# Side-chain substitutions in a minibinder against a DUF4268 protein

The target is a DUF4268 domain-containing protein from Bacteroidota. Its binding site is largely helical, mixing aliphatic and aromatic side chains with polar and charged ones, and takes in some neighboring loops.

Target sequence: MYTKQEASAVRQKFWTAFGKYMQPVPSITGQKINWINYKTGVKGISFKMNADKNVAFVAIEIALQNEKSQQIFYEVFNNFKKYFNVIVGGNWIWEAKSLLENGTICSRIYLELKPINIFKESDWPLLITFFKTNIIAIDIFWSEYKSAFDTDSIL

The binder has 68 residues and meets the site with two helices and their connecting loop.

Starting binder: MSKKERKKIIKKIKESIDLLKELGEKFIKKIKDNADDDDPEIKKLIPKVYGKMIIFFLERLIRYLKKL

All structures and binding effects here come from computer models, not measurements. Each variant is compared with the reference, the best design up to that point. Substituted residues are always the binder's, and the partners they touch are the target's.

## Phe27 to His

Phe27, in the first helix, has no steady contact with the target. Even so, the variant is predicted to perform far worse than the reference. It has no reliable bound arrangement, and the contacts do not explain why. Phe27 may support the binder's own fold.

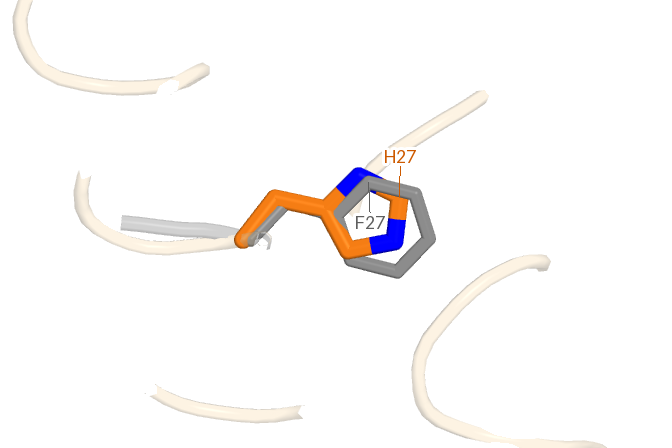
Phe27 to His, with no target residue close enough to draw; close-ups show old side chains in gray, new ones in orange and target residues in blue. Only one of the repeated predictions is pictured each time, with dashes for its possible hydrogen bonds; the discussion ignores those that don't recur across predictions.

## Val49 to Trp

Val49, in the second helix, rests against Phe73 and Val76. The substitution sharply reduces predicted affinity. The model cannot place the binder with confidence, probably because the indole ring needs more room than this spot offers.

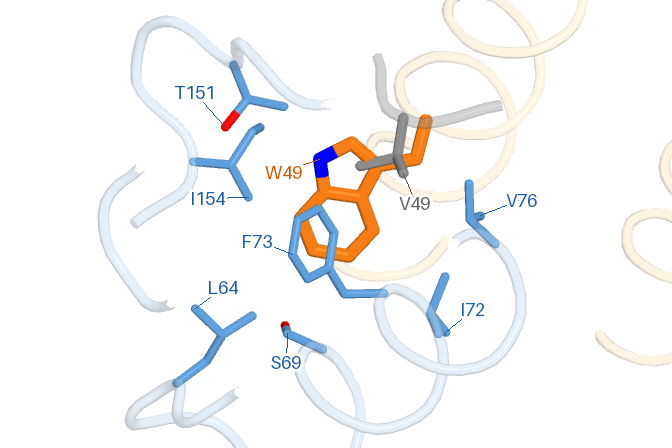
Val49 to Trp, with target residues including Ile72, Phe73 and Val76.

## Ile46 to Ala

Ile46, in the second helix, lies against Ile72. Compared with the reference, alanine produces much looser predicted binding. It only grazes Ile72, and binder Leu45 loses that partner too. Binder Tyr50 now reaches Ile72, but apparently cannot replace the missing hydrophobic cover.

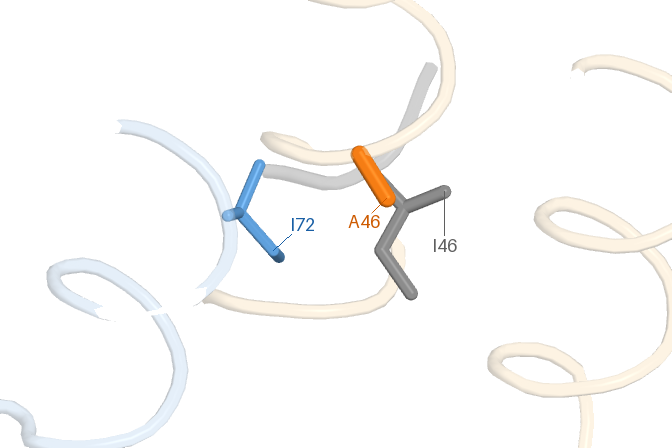
Ile46 to Ala, beside target Ile72.

## Leu23 to Tyr, Val49 to Leu, Lys52 to Tyr and Met53 to Glu

Leu23, in the first helix, touches Asn79. On the second, Val49 meets Phe73 and Val76, Lys52 meets Ala148 and Ile154, and Met53 spans Val76, Asn79 and Phe80. The computed verdict is a large loss, with no dependable complex. A charge facing Phe80 or extra bulk at 49 could be responsible, but the effects cannot be separated.

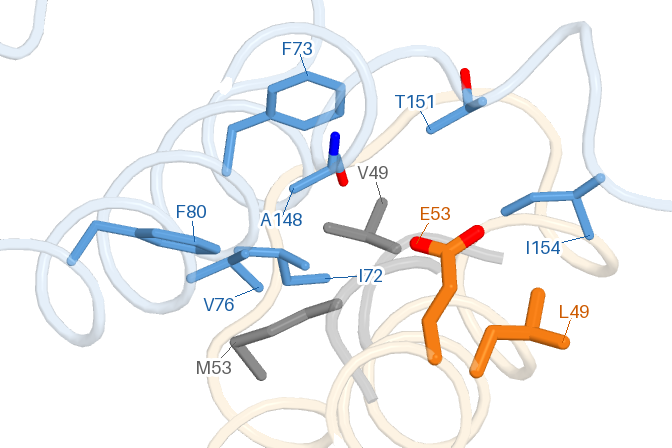
Val49 to Leu and Met53 to Glu, laid onto the earlier design's pose, near target Phe73, Val76 and Phe80.

## Leu19 to Val, Leu23 to Phe, Lys52 to Glu and Met53 to Thr

Leu19, in the first helix, touches Tyr83, while the other three have the partners just described. Following these substitutions, the binder is expected to bind much more weakly. Its placement is uncertain. Glu52 may be repelled by nearby target Asp150, and valine and threonine are relatively poor helix formers.

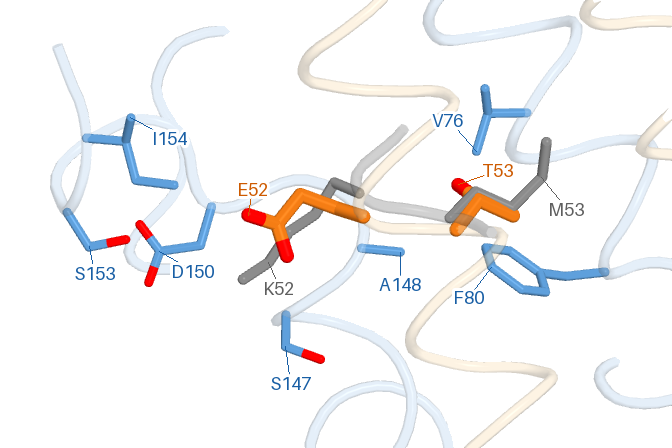
Lys52 to Glu and Met53 to Thr, with target residues including Phe80, Ala148 and Asp150.

## Ile46 to Trp and Arg60 to Glu

Ile46 covers Ile72. Farther along the helix, Arg60 forms a salt bridge with Glu144 and a hydrogen bond to Tyr145. In the model, this variant performs far worse than the reference and finds no clear binding position. Reversing the charge beside Glu144 is a likely cost, though tryptophan may also crowd Ile72.

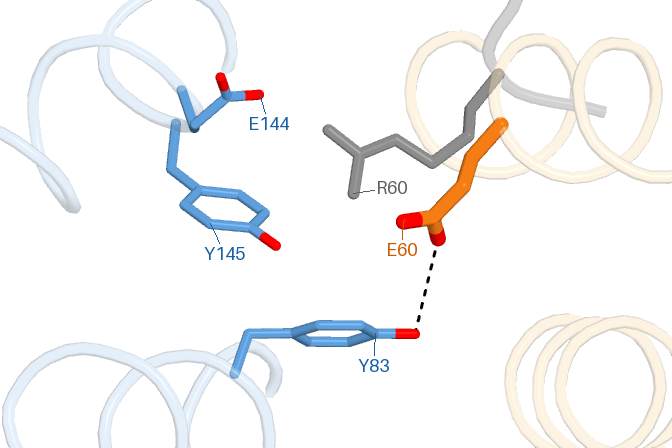
Arg60 to Glu, with target Tyr83, Glu144 and Tyr145.

## Leu45 to Phe and Phe56 to Ala

Both sit in the second helix, Leu45 against Ser69 and Ile72, and Phe56 among Phe80, Tyr145 and Ala148. The pair greatly reduces predicted affinity, leaving no trustworthy pose. Removing the ring at 56 could leave a hydrophobic gap, although this variant alone cannot apportion blame.

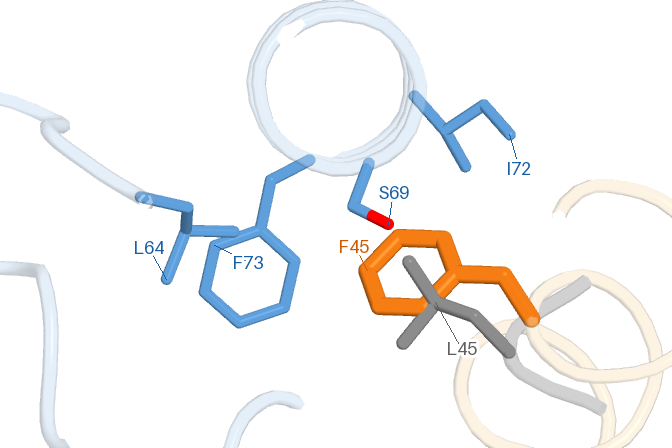
Leu45 to Phe, with target Leu64, Ser69, Ile72 and Phe73.

## Met53 to Ala and Phe57 to Met

Met53 spans Val76, Asn79 and Phe80, and Phe57, one turn later, meets Phe80 and Tyr83. Together, the substitutions produce tighter predicted binding, and this variant becomes the reference.

Ala53 retains Phe80, and Met57 keeps both aromatic partners. Binder Leu19 now reaches Asn79 and Phe80, while binder Asn34 hydrogen-bonds to Lys68. Less bulk may let the helices settle closer to the target, though neither substitution can take sole credit.

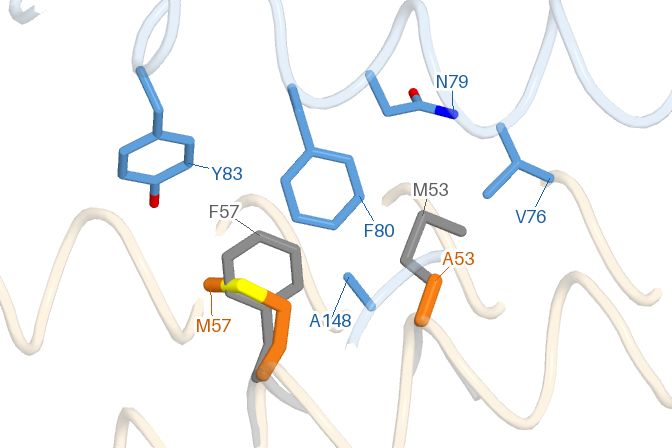
Met53 to Ala and Phe57 to Met, with target residues including Asn79, Phe80 and Tyr83.

## Leu19 to Pro, Leu45 to Ile, Val49 to Arg and Lys52 to Met

Leu19 touches Asn79, Phe80 and Tyr83, and Leu45 touches Ser69 and Ile72. Val49 faces Phe73, Val76 and Thr151, while Lys52 hydrogen-bonds to Ser153. The modelled result is a heavy loss, with no convincing complex. Proline can disrupt a helix, and arginine brings bulk and charge to a largely nonpolar spot, so either might suffice.

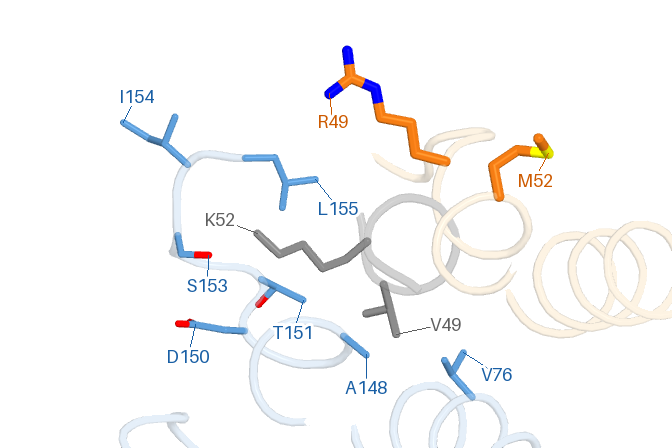
Val49 to Arg and Lys52 to Met, laid onto the earlier design's pose, near target Val76, Asp150 and Ser153.

## Leu45 to Phe

Leu45 sits against Ser69 and Ile72. After this substitution, the binder is predicted to bind more strongly, and Phe45 is carried forward.

The ring keeps both partners and adds Leu64 and Phe73, apparently filling a hydrophobic recess that leucine does not. A backbone hydrogen bond also appears between binder Ala53 and target Ala148. This points to Phe56 to Ala as the problem in the earlier pairing, although the reference has since changed.

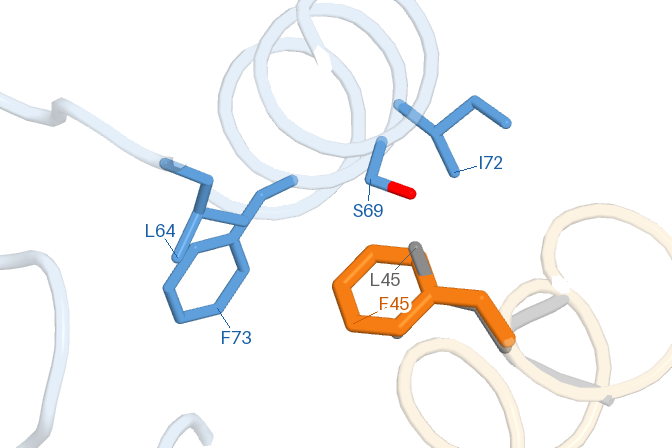
Leu45 to Phe, beside target Leu64, Ser69, Ile72 and Phe73.

## Ala53 to Gln and Arg60 to Lys

Ala53 touches Phe80 and has its backbone bond to Ala148. Arg60 engages Tyr83, Glu144 and Tyr145. This variant is predicted to perform worse than the reference.

Gln53 hydrogen-bonds to Asn79 and the Val76 backbone, but the Ala148 bond disappears, and binder Leu19 and Lys26 stop nestling against Asn79. Lys60 keeps the salt bridge and hydrogen bond but loses the packing against Tyr145. The new polar bonds seem not to repay the poorer fit.

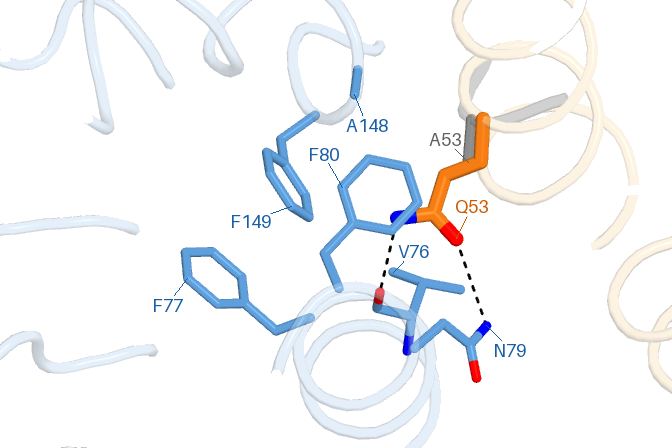
Ala53 to Gln, with target residues including Val76, Asn79, Phe80 and Ala148.

## Tyr50 to Leu and Met57 to Phe

Tyr50, in the second helix, leans on Val76, and Met57 on Phe80 and Tyr83. These substitutions steeply lower computed affinity, and no reliable pose emerges. The starting design accommodates Phe57, which casts suspicion on losing Tyr50, but phenylalanine may also suit the altered interface less well.

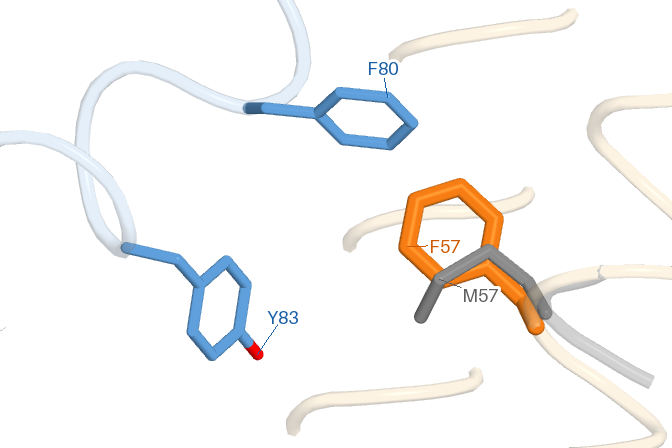
Met57 to Phe, with target Phe80 and Tyr83.

## Leu19 to Met, Asp39 to Leu, Ile46 to Pro and Phe56 to Leu

Leu19 lies by Phe80 and Tyr83, and Asp39, in the loop, hydrogen-bonds to Asn66. Ile46 covers Ile72, while Phe56 reaches from Phe80 to Ala148. Relative to the reference, the set produces far looser predicted binding, with no settled placement. Plausible causes include a proline in the helix, a lost hydrogen bond and a smaller side chain at 56.

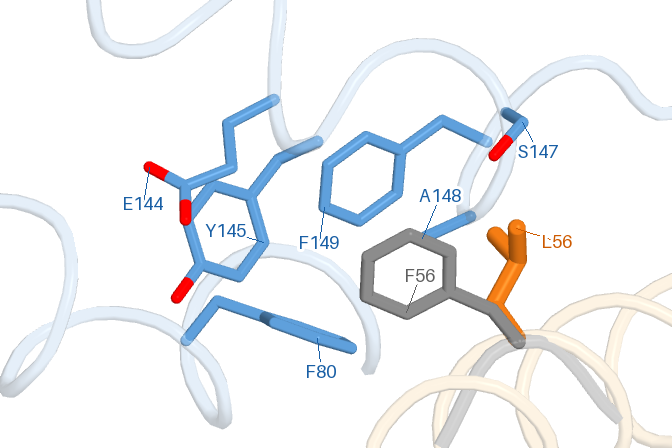
Phe56 to Leu, laid onto the earlier design's pose, near target Phe80, Tyr145 and Ala148.

## Ile46 to Ala

Ile46 still rests on Ile72, now with Phe45 next door. The predicted verdict is a large loss. Alanine again hardly reaches Ile72, and although binder Val49 and Tyr50 pick up that contact, Ala53 loses Phe80 and Asn34 loses Lys68. Isoleucine's reach appears to matter in both backgrounds.

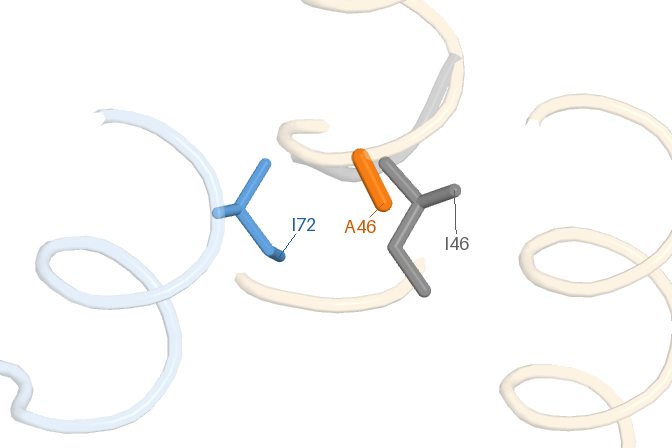
Ile46 to Ala, with target Ile72.

## Leu19 to Phe, Asn34 to Tyr, Val49 to Ala and Lys52 to Arg

In the first helix, Leu19 meets Asn79, Phe80 and Tyr83, and Asn34 hydrogen-bonds to Lys68. Val49 faces Phe73, Val76 and Thr151, while Lys52 touches Asp150 and Leu155 and bonds to Ser153. With these substitutions, the binder is expected to bind more strongly, and all four enter the reference.

Phe19 keeps the same partners. Tyr34 trades the Lys68 bond for contact with Ile72, which binder Tyr50 also gains. Ala49 only brushes its surroundings, and Arg52 hydrogen-bonds to the Ser147 backbone while lying along Ala148, Asp150 and Leu155. Better coverage of Ile72 and less crowding at 49 may both contribute.

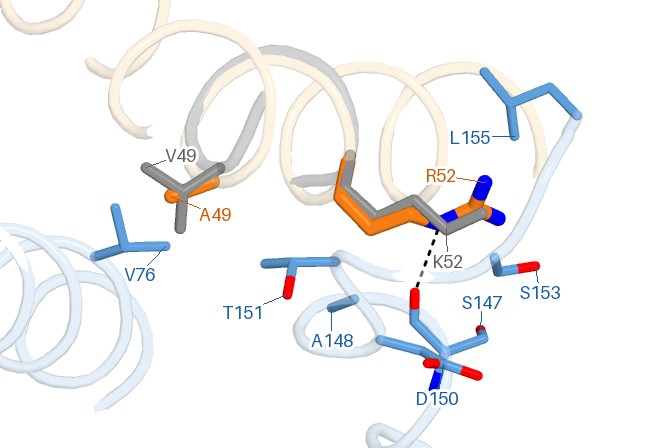
Lys52 to Arg and Val49 to Ala, with target residues including Val76, Ser147, Asp150 and Leu155.

## Phe19 to Leu

Phe19 sits against Asn79, Phe80 and Tyr83. Against the target, the leucine variant is predicted to perform on par with the reference, so Phe19 stays. Leucine reaches the same partners, suggesting that the preceding gain comes mainly from the other three substitutions.

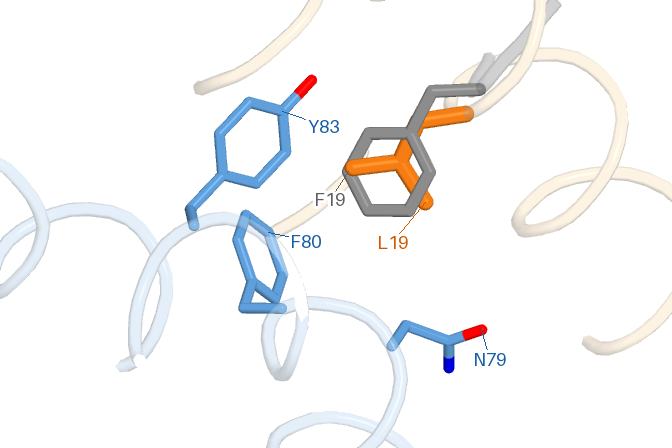
Phe19 to Leu, with target Asn79, Phe80 and Tyr83.

## Asp37 to Trp, Ala49 to Ile, Arg52 to Tyr and Ile55 to Met

Asp37, in the loop, forms a salt bridge with Lys68. Ala49 makes only light contact, Arg52 bonds to Ser147, and Ile55, in the second helix, touches Leu155. The substitutions markedly reduce predicted affinity, and the binder cannot be confidently positioned. Lost polar interactions and renewed bulk at 49 are both possible causes.

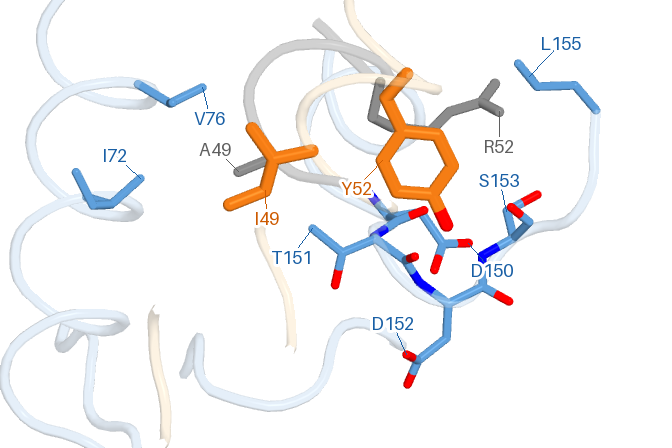
Arg52 to Tyr and Ala49 to Ile, laid onto the earlier design's pose, near target Val76, Asp150 and Leu155.

## What the target asks of a binder

The best design carries Phe19, Tyr34, Phe45, Ala49, Arg52, Ala53 and Met57. It has a confidently modelled interface and is predicted to bind far better than the start.

Final binder: MSKKERKKIIKKIKESIDFLKELGEKFIKKIKDYADDDDPEIKKFIPKAYGRAIIFMLERLIRYLKKL

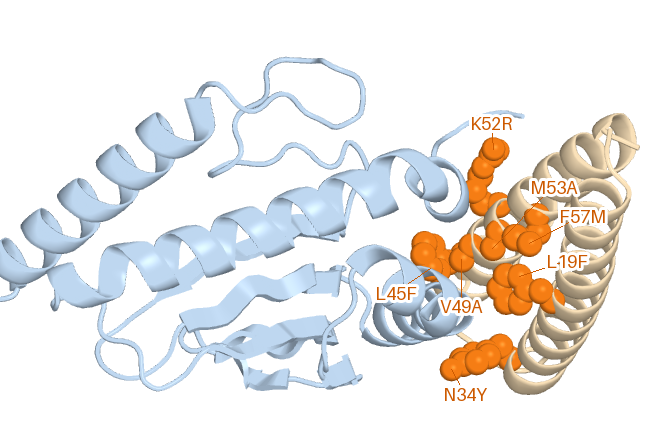
The final complex, with the target in pale blue, the binder in pale orange and side chains that differ from the start as orange spheres.

The predictions favor hydrophobic cover around target Ile72 and Phe80. Binder Ile46 and Phe45 have the clearest support, with Tyr34 and Tyr50 also lying over Ile72. Around Phe80, the favored design uses Phe56, Met57 and either leucine or phenylalanine at 19.

Between these patches, the models favor small side chains, with alanine at binder positions 49 and 53, though both arrive alongside other substitutions. Polar partners complete the interface: binder Arg60 with Glu144 and Tyr145, Arg52 with the Ser147 backbone, Lys30 with Glu75, Asp37 with Lys68 and Asp39 with Asn66.

The predictions argue most directly against tryptophan at 49, alanine at 46 and histidine in place of Phe27, even though Phe27 has no steady target contact. With less certainty, they also discourage shrinking Phe56, placing acids at 52, 53 or 60, and putting proline in either helix.